Biochemist: The target is a Roadblock/LAMTOR2 domain-containing protein.

Its sequence is: MTQSTLSDQIPDPSWVLGPIIEIGVRHALILSADGIVVGASGSLGRDESEGMAAMVSALHGAARAAAVVSLEAPEETPISTITVQLDASGTLMVMPAGGANAFIAASFGTDVPMNIVAHTLARQAKNLGEALMSVPTRSHGPAS

The starting minibinder is: SSTITVAGKTLTLEEAKGEEGRDLLRELAEKLGIPFDEDADYKKQLNNFARQINKKLKEAEKDKSPEALELLAYAIAEIAILFLVFFSS

In silico complex, binder last:
């Protein structure tokens, strides 16, 4: 369980989730790799966010097992994105953050373009990963 | 006309959110030894199932049990669609 470490490093998850919510997704979530909620959009109650976090974590594990076989990928190859599209009903997209110690997930309808969600999640995952790696020595100006 | 296919059964979205989806969840819970609280509503049953199957998956990963991982991956795929239909709509 890494919940306390991630929760201590992200005491207010709204700076990660806010930009994702602004593009019109239905639900957004930050979770640990073990499936523990780090932050959730207000559209999810506590039970719903806990269930969604657990399901996303399980889905990631299942997808990895399938990808090793179907893509002939090494067992340790990182997954960059999982997308589940249910016809025209909606889409769930999941991306790793913080070196795959966390995930950001969003569910959205057809009213939000897929490429916009993907860009926004990737940007927020990168921003979260950089914030988690930032220690007080970040006084230099070079882009990382 | 929107339908999904889970465990060889084709369900409409309404059926997936209703008793047919709940019956599938109950059947999978029984097969996996996951407690199924008949007194809870379907949403709570789904949430508990998600938590329990994730826990089982993490244990199978820790134990490096490829047979258990394969079984759980199939069950996760069967239920993930029901879960996402319910919570994404």
């Amino acid at each position: 369980m890494t919940q306390s470490t991630l929760s201590d490093q992200i005491p207010d998850p709204s700076w990660v989730l806010g930009p994702i919510i602004e593009i019109g997704v239905r639900h957004a979530l930050i979770l640990s790799a073990d499936g523990i909620v780090v932050g959730a959009s207000g559209s999810l109650g506590r039970d719903e966010s806990e269930g969604m976090a657990a399901m996303v974590s399980a889905l990631h594990g299942a997808a990895r097992a399938a990808a090793v076989v179907s893509l002939e990928a090494p067992e340790e190859t990182p997954i960059s994105t999982i997308t589940v599209q249910l016809d025209a009903s909606g889409t769930l997209m999941v991306m790793p953050a913080g070196g795959a110690n966390a995930f950001i997930a969003a569910s959205f309808g057809t009213d939000v373009p897929m490429n916009i969600v993907a860009h926004t999640l990737a940007r927020q995952a990168k921003n979260l990963g950089e914030a988690l790696m930032s220690v007080p020595t970040r006084s230099h100006g070079p882009a990382s | 006309s929107s339908t999904i296919t889970v465990a060889g059964k084709t369900l409409t979205l309404e059926e997936a959110k209703g008793e047919e989806g709940r019956d599938l969840l109950r059947e999978l819970a029984e097969k996996l030894g996951i407690p199924f609280d008949e007194d809870a509503d379907y949403k709570k049953q789904l949430n508990n199932f998600a938590r329990q199957i994730n826990k089982k998956l993490k244990e199978a990963e820790k134990d490096k049990s490829p047979e258990a991982l394969e079984l759980l991956a199939y069950a996760i795929a069967e239920i993930a669609i029901l879960f996402l239909v319910f919570f994404s709509s």

Structural biologist: All structures and binding outcomes here are computer predictions, not measurements.

Biochemist: What happens in the first step, with N54W and I76L in the binder?

Structural biologist: Asn54, on helix 3, hydrogen-bonds to target Ser57 and the backbone of Asp34 and Ala58. The binder's Ile76, on helix 4, rests against target Met55, Ala58, Leu59 and Ala62. The pair is predicted to weaken binding greatly, leaving no reliable bound structure. Tryptophan probably cannot reproduce those hydrogen bonds, though either replacement could be responsible. The starting design remains the incumbent, the best so far.

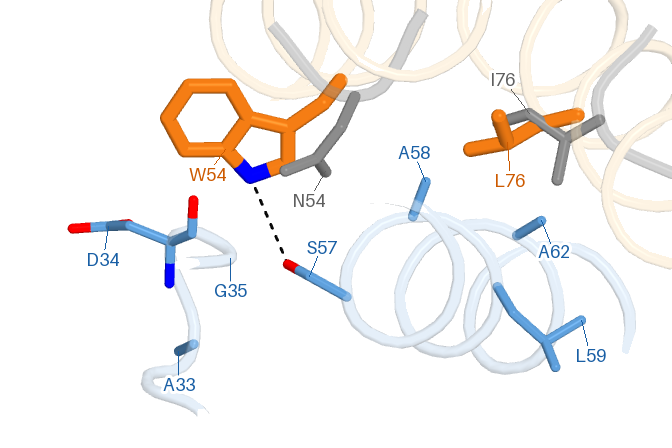
N54W and I76L near target Asp34, Ser57, Ala58, Leu59 and Ala62, with old side chains gray, new ones orange and target residues blue. Here and below, any dashes link polar atoms that lie close in one sampled model; some don't hold up in repeat predictions, and the text doesn't count them.

Biochemist: What about L84Y?

Structural biologist: Leu84, on helix 4, nestles among Val84, Leu86 and Leu92 of the target's strands. Tyrosine is computed to be highly unfavorable, and the binder cannot be placed with confidence. Its long ring and hydroxyl likely fit this aliphatic patch poorly, so leucine stays.

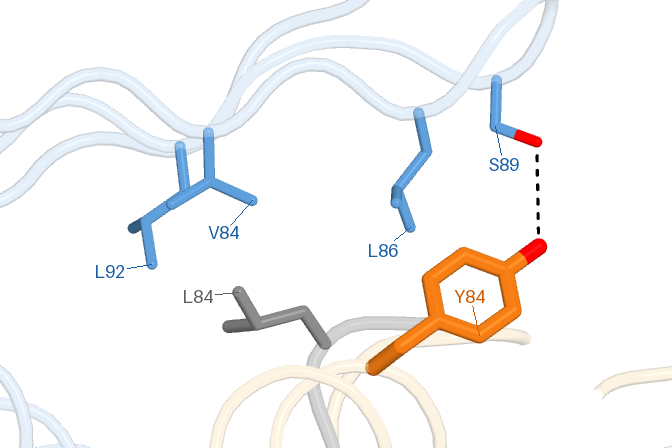
L84Y beside target Val84, Leu86, Ser89 and Leu92.

Biochemist: And K58T?

Structural biologist: Lys58, on helix 3, hydrogen-bonds to both the side chain and backbone of target Ser57. Threonine is expected to hurt badly and is dropped. No dependable complex emerges, but threonine may simply be too short to reach these partners.

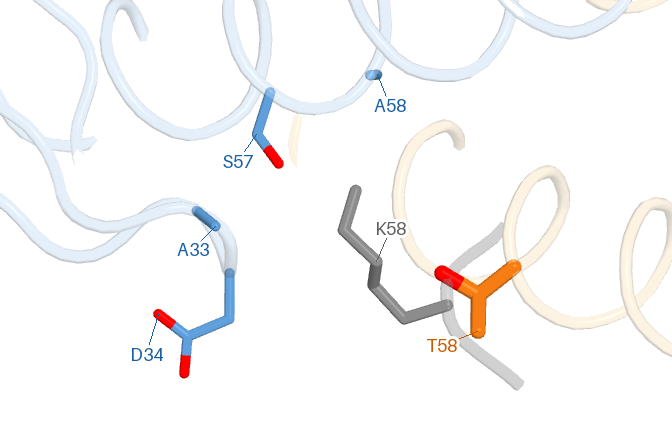
K58T with target Ala33, Asp34, Ser57 and Ala58.

Biochemist: How does K58Y fare together with R51W?

Structural biologist: Lys58 has those same bonds, while Arg51, also on helix 3, only grazes target Glu50 and Ala54. This step is predicted to destabilize the complex severely, leaving its arrangement uncertain. Losing the lysine's bonds would account for both this result and the threonine one, although the tryptophan could contribute. Neither replacement is kept.

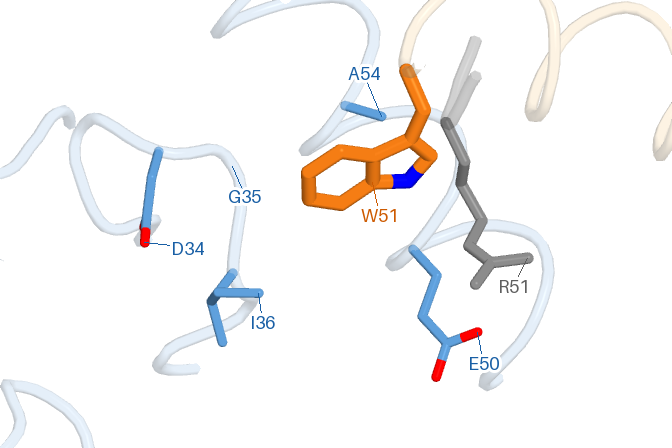
R51W near target Asp34, Gly35, Ile36, Glu50 and Ala54.

Biochemist: What does the charge reversal E30K do?

Structural biologist: Glu30, on helix 2, has no consistent contact with the target. Predicted binding is essentially unchanged, and the incumbent stands. Lysine finds no steady partner either, so the position is probably too remote for its charge to matter.

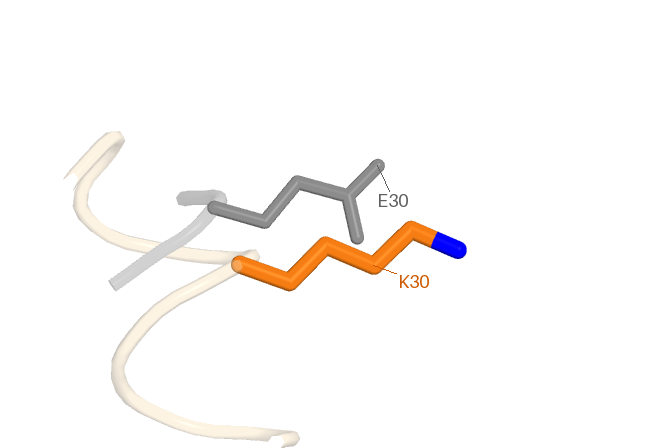
E30K, with no target residue near enough to be drawn.

Biochemist: And I76V?

Structural biologist: Ile76 lies against Met55, Ala58, Leu59 and Ala62 on a target helix. Valine is computed to be about neutral and is not carried forward. It touches the same residues, suggesting that a slightly smaller branched hydrophobic side chain is enough here.

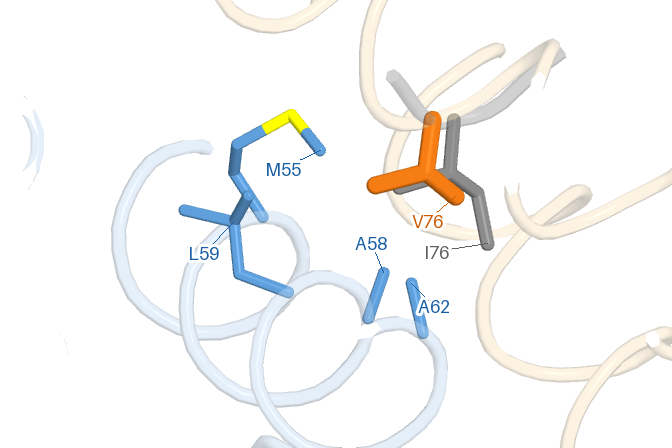
I76V against target Met55, Ala58, Leu59 and Ala62.

Biochemist: What comes of pairing F83V with V85I?

Structural biologist: Both sit on helix 4, where Phe83 covers target Gly51, Met52 and Met55, and the binder's Val85 just brushes target Leu86. The variant is predicted to bind far worse, with no trustworthy placement, and is set aside. Glycine leaves a hollow on a helix that a ring can fill and valine probably cannot, but this step does not separate the two replacements.

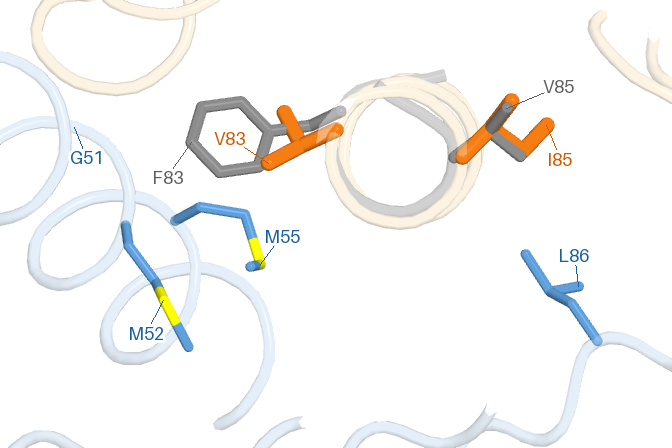
F83V and V85I with target Gly51, Met52, Met55 and Leu86.

Biochemist: How about K43Y?

Structural biologist: Lys43, on helix 3, leans on target Glu48 and forms a salt bridge with it. Tyrosine is predicted to weaken binding sharply, so lysine stays. The modelled complex is too uncertain to inspect, but losing a positive charge beside an acidic stretch of the target is a plausible cause.

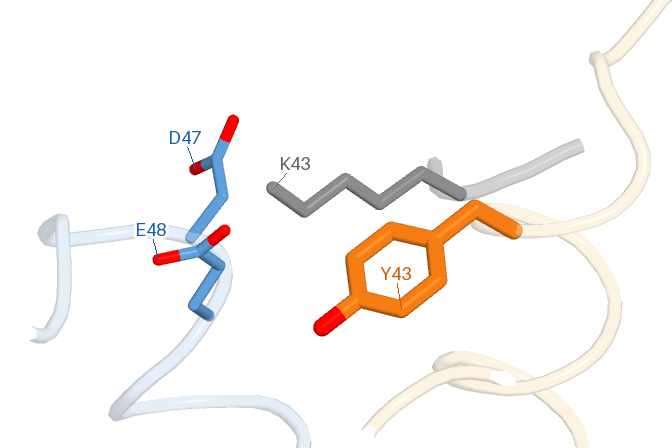
K43Y next to target Asp47 and Glu48.

Biochemist: What happens with L84I?

Structural biologist: The binder's Leu84 contacts target Val84, Leu86 and Leu92. Isoleucine is predicted to strengthen binding, and this design becomes the incumbent. Ile84 keeps the same partners, while contacts shift at the binder's tail. Its Phe87 now packs against target His27 and gains a backbone hydrogen bond with target Ser107, and the backbone bond with target Arg26 passes from binder Ser88 to binder Ser89. Unlike tyrosine, isoleucine preserves size and aliphatic character, and its different branching may seat the helix end better.

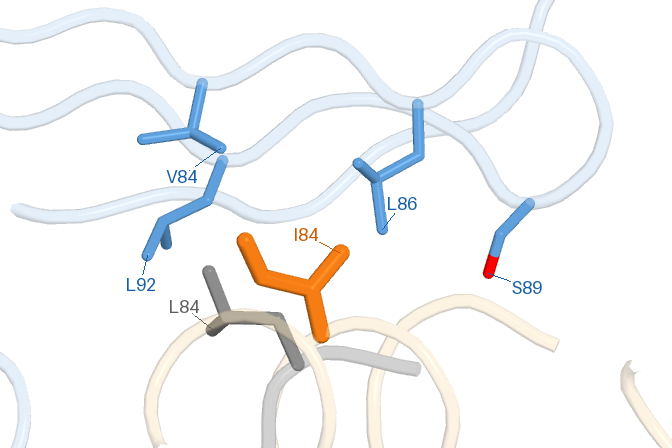
L84I among target Val84, Leu86, Ser89 and Leu92.

Biochemist: On that incumbent, what does L57F do?

Structural biologist: Leu57, on helix 3, touches target Ala58 and Gly61. Phenylalanine is predicted to stabilize the complex and is kept. Its ring lies over target Gly61 and Ala62, small residues that leave an open surface, which a broad, flat side chain probably covers more fully.

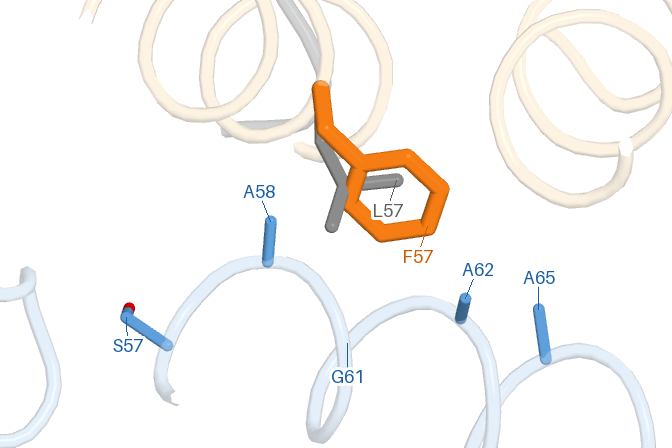
L57F beside target Ser57, Ala58, Gly61, Ala62 and Ala65.

Biochemist: And I4V combined with L69I?

Structural biologist: Ile4, on the binder's first strand, skims target Leu86, and its Leu69, on helix 4, has no lasting target contact. The pair is computed to be favorable, and both join the incumbent. Val4 still skims target Leu86, while Ile69 just reaches target Ala65. Such faint contacts do not explain the gain, and neither replacement can be credited alone.

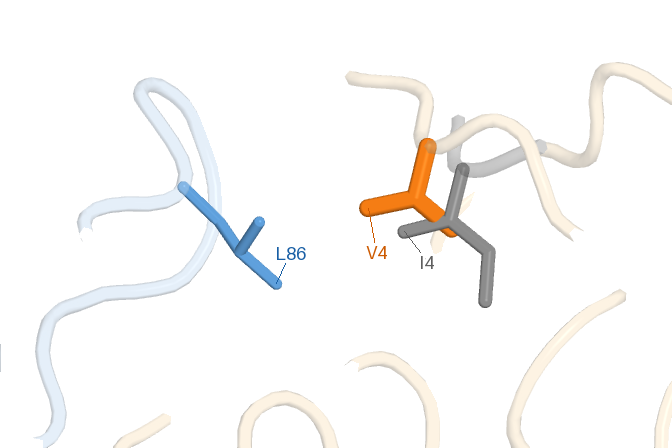
I4V near target Leu86.

Biochemist: What about I79W?

Structural biologist: Ile79, on helix 4, makes only glancing contact with target Met55. Tryptophan is expected to hurt greatly and is discarded. There is no credible bound structure to examine, but a lightly touching position need not have spare room, and the large ring may crowd the interface or the binder's own core.

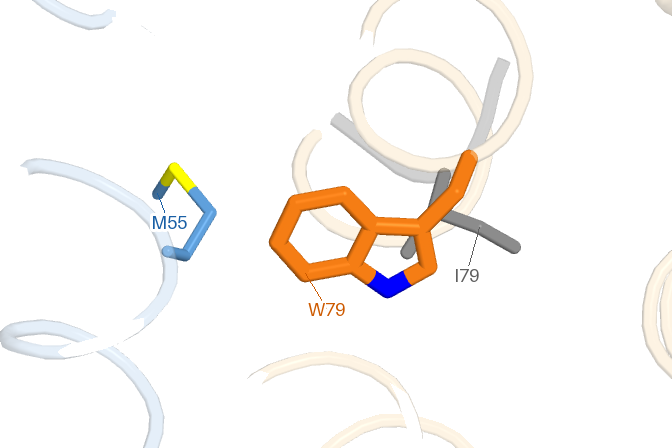
I79W beside target Met55.

Biochemist: How do S2W and N47E fare together?

Structural biologist: In the incumbent, Ser2, in a loop, rests on target Ala88. The binder's Asn47, on helix 3, hydrogen-bonds to target Asp47 and touches target Gly51. This design is predicted to bind worse, so the incumbent holds. Trp2 keeps the serine's contact. Glu47 still touches target Gly51, but loses the hydrogen bond and presses against the like-charged target Glu48. The salt bridge to target Asp47 also moves from binder Arg51 to binder Lys44. Charge repulsion is the likeliest explanation, though the tryptophan cannot be excluded.

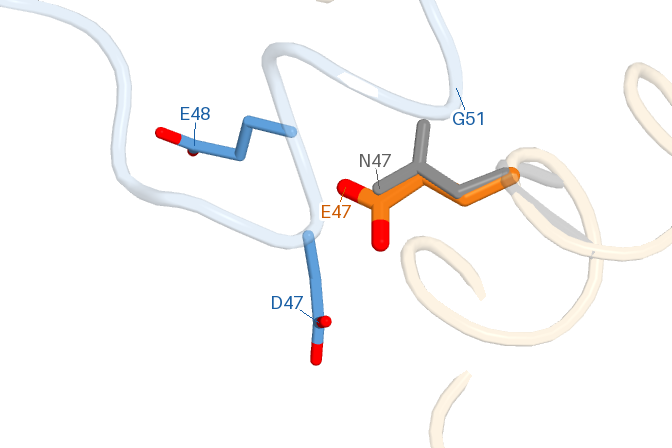
N47E with target Asp47, Glu48 and Gly51.

Biochemist: And N54E?

Structural biologist: Asn54 sits against target Ala54 and Ala58, bonding to the target's Ser57 and the backbone of its Asp34 and Ala58. Glutamate is computed to be unfavorable and is not kept. It retains the packing and the Ser57 bond but loses both backbone bonds. Binder Lys58 switches its backbone partner from target Ser57 to Ala33, and binder Arg51 gains a salt bridge with target Glu50. The site seems to need a compact amide that can both donate and accept hydrogen bonds, which neither glutamate nor tryptophan offers.

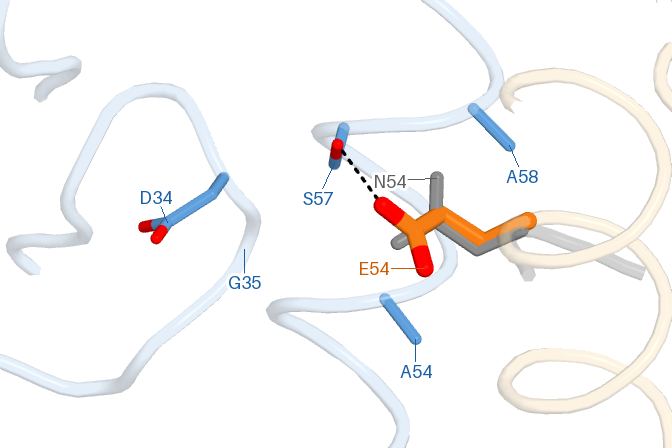
N54E near target Asp34, Gly35, Ala54, Ser57 and Ala58.

Biochemist: What comes of F87V with S88A?

Structural biologist: At the end of helix 4, Phe87 contacts target His27, Leu44 and Glu48 and has a backbone bond with target Ser107. The binder's Ser88 touches target Gly90 and Ser107. The step is expected to help, and both replacements enter the incumbent. Val87 keeps the backbone bond and packs against target His27 and Ser107, while binder Ala88 retains only target Gly90. Binder Lys43 also stops packing against target Glu48. Compact nonpolar side chains may let the helix end settle more comfortably, though their separate contributions are unknown.

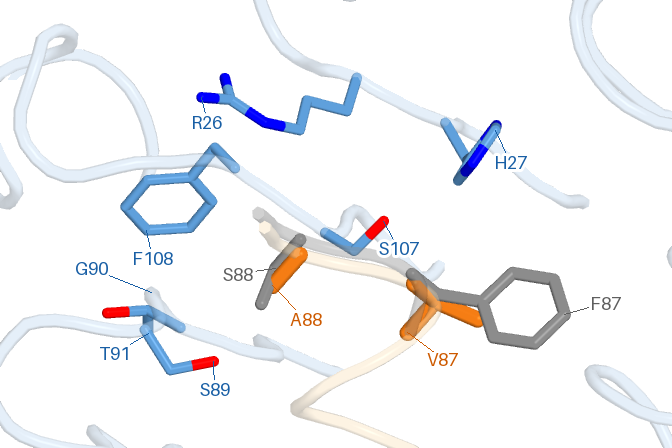
F87V and S88A near target Arg26, His27, Gly90 and Ser107.

Biochemist: What does I76D do?

Structural biologist: Ile76 now lies against target Ala58, Leu59 and Ala62. Aspartate is predicted to destabilize the complex drastically, giving no reliable bound arrangement, and isoleucine stays. Since valine is tolerated, the likely problem is burying a charge against a nonpolar surface.

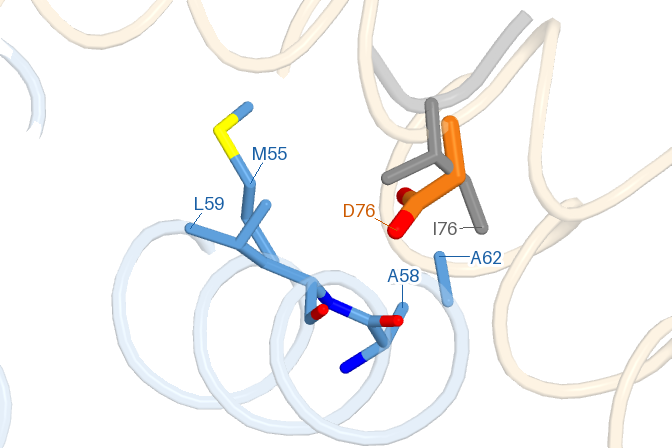
I76D facing target Met55, Ala58, Leu59 and Ala62.

Biochemist: Which design is best overall?

Structural biologist: The incumbent carrying I4V, L57F, L69I, L84I, F87V and S88A. It is predicted to bind far better than the start, with a confidently modelled interface.

Its sequence is: SSTVTVAGKTLTLEEAKGEEGRDLLRELAEKLGIPFDEDADYKKQLNNFARQINKKFKEAEKDKSPEAIELLAYAIAEIAILFIVFVAS

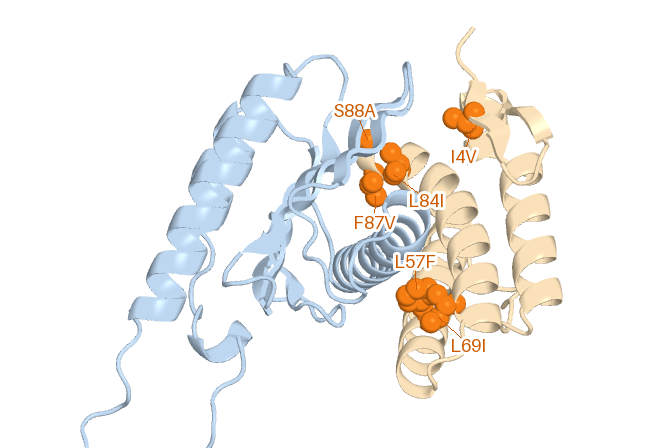
The whole final complex, with the target pale blue, the binder pale orange and side chains that differ from the start as orange spheres.

Biochemist: So what does this target want from a binder?

Structural biologist: The predictions favor a closely fitted hydrophobic face on binder helix 4. That means isoleucine or valine at 76 against the target helix, probably an aromatic ring at 83 over target Gly51 and its neighboring methionines, and isoleucine at 84 against the target's strands. Valine and alanine are favored together at binder 87 and 88.

On binder helix 3, they favor phenylalanine at 57 over target Gly61 and Ala62, with Asn54 and Lys58 supplying hydrogen bonds around target Ser57. Near the target's Asp47 and Glu48, neutral polar or positive residues appear to suit, as with binder Asn47 and Arg51. Binder Lys43 is preferred to tyrosine in the starting design, although it is not a main contact in the final one.

They argue against acidic residues at binder 54, 76 and probably 47, against shortening Lys58 to threonine, and against bulky rings at 79 or 84.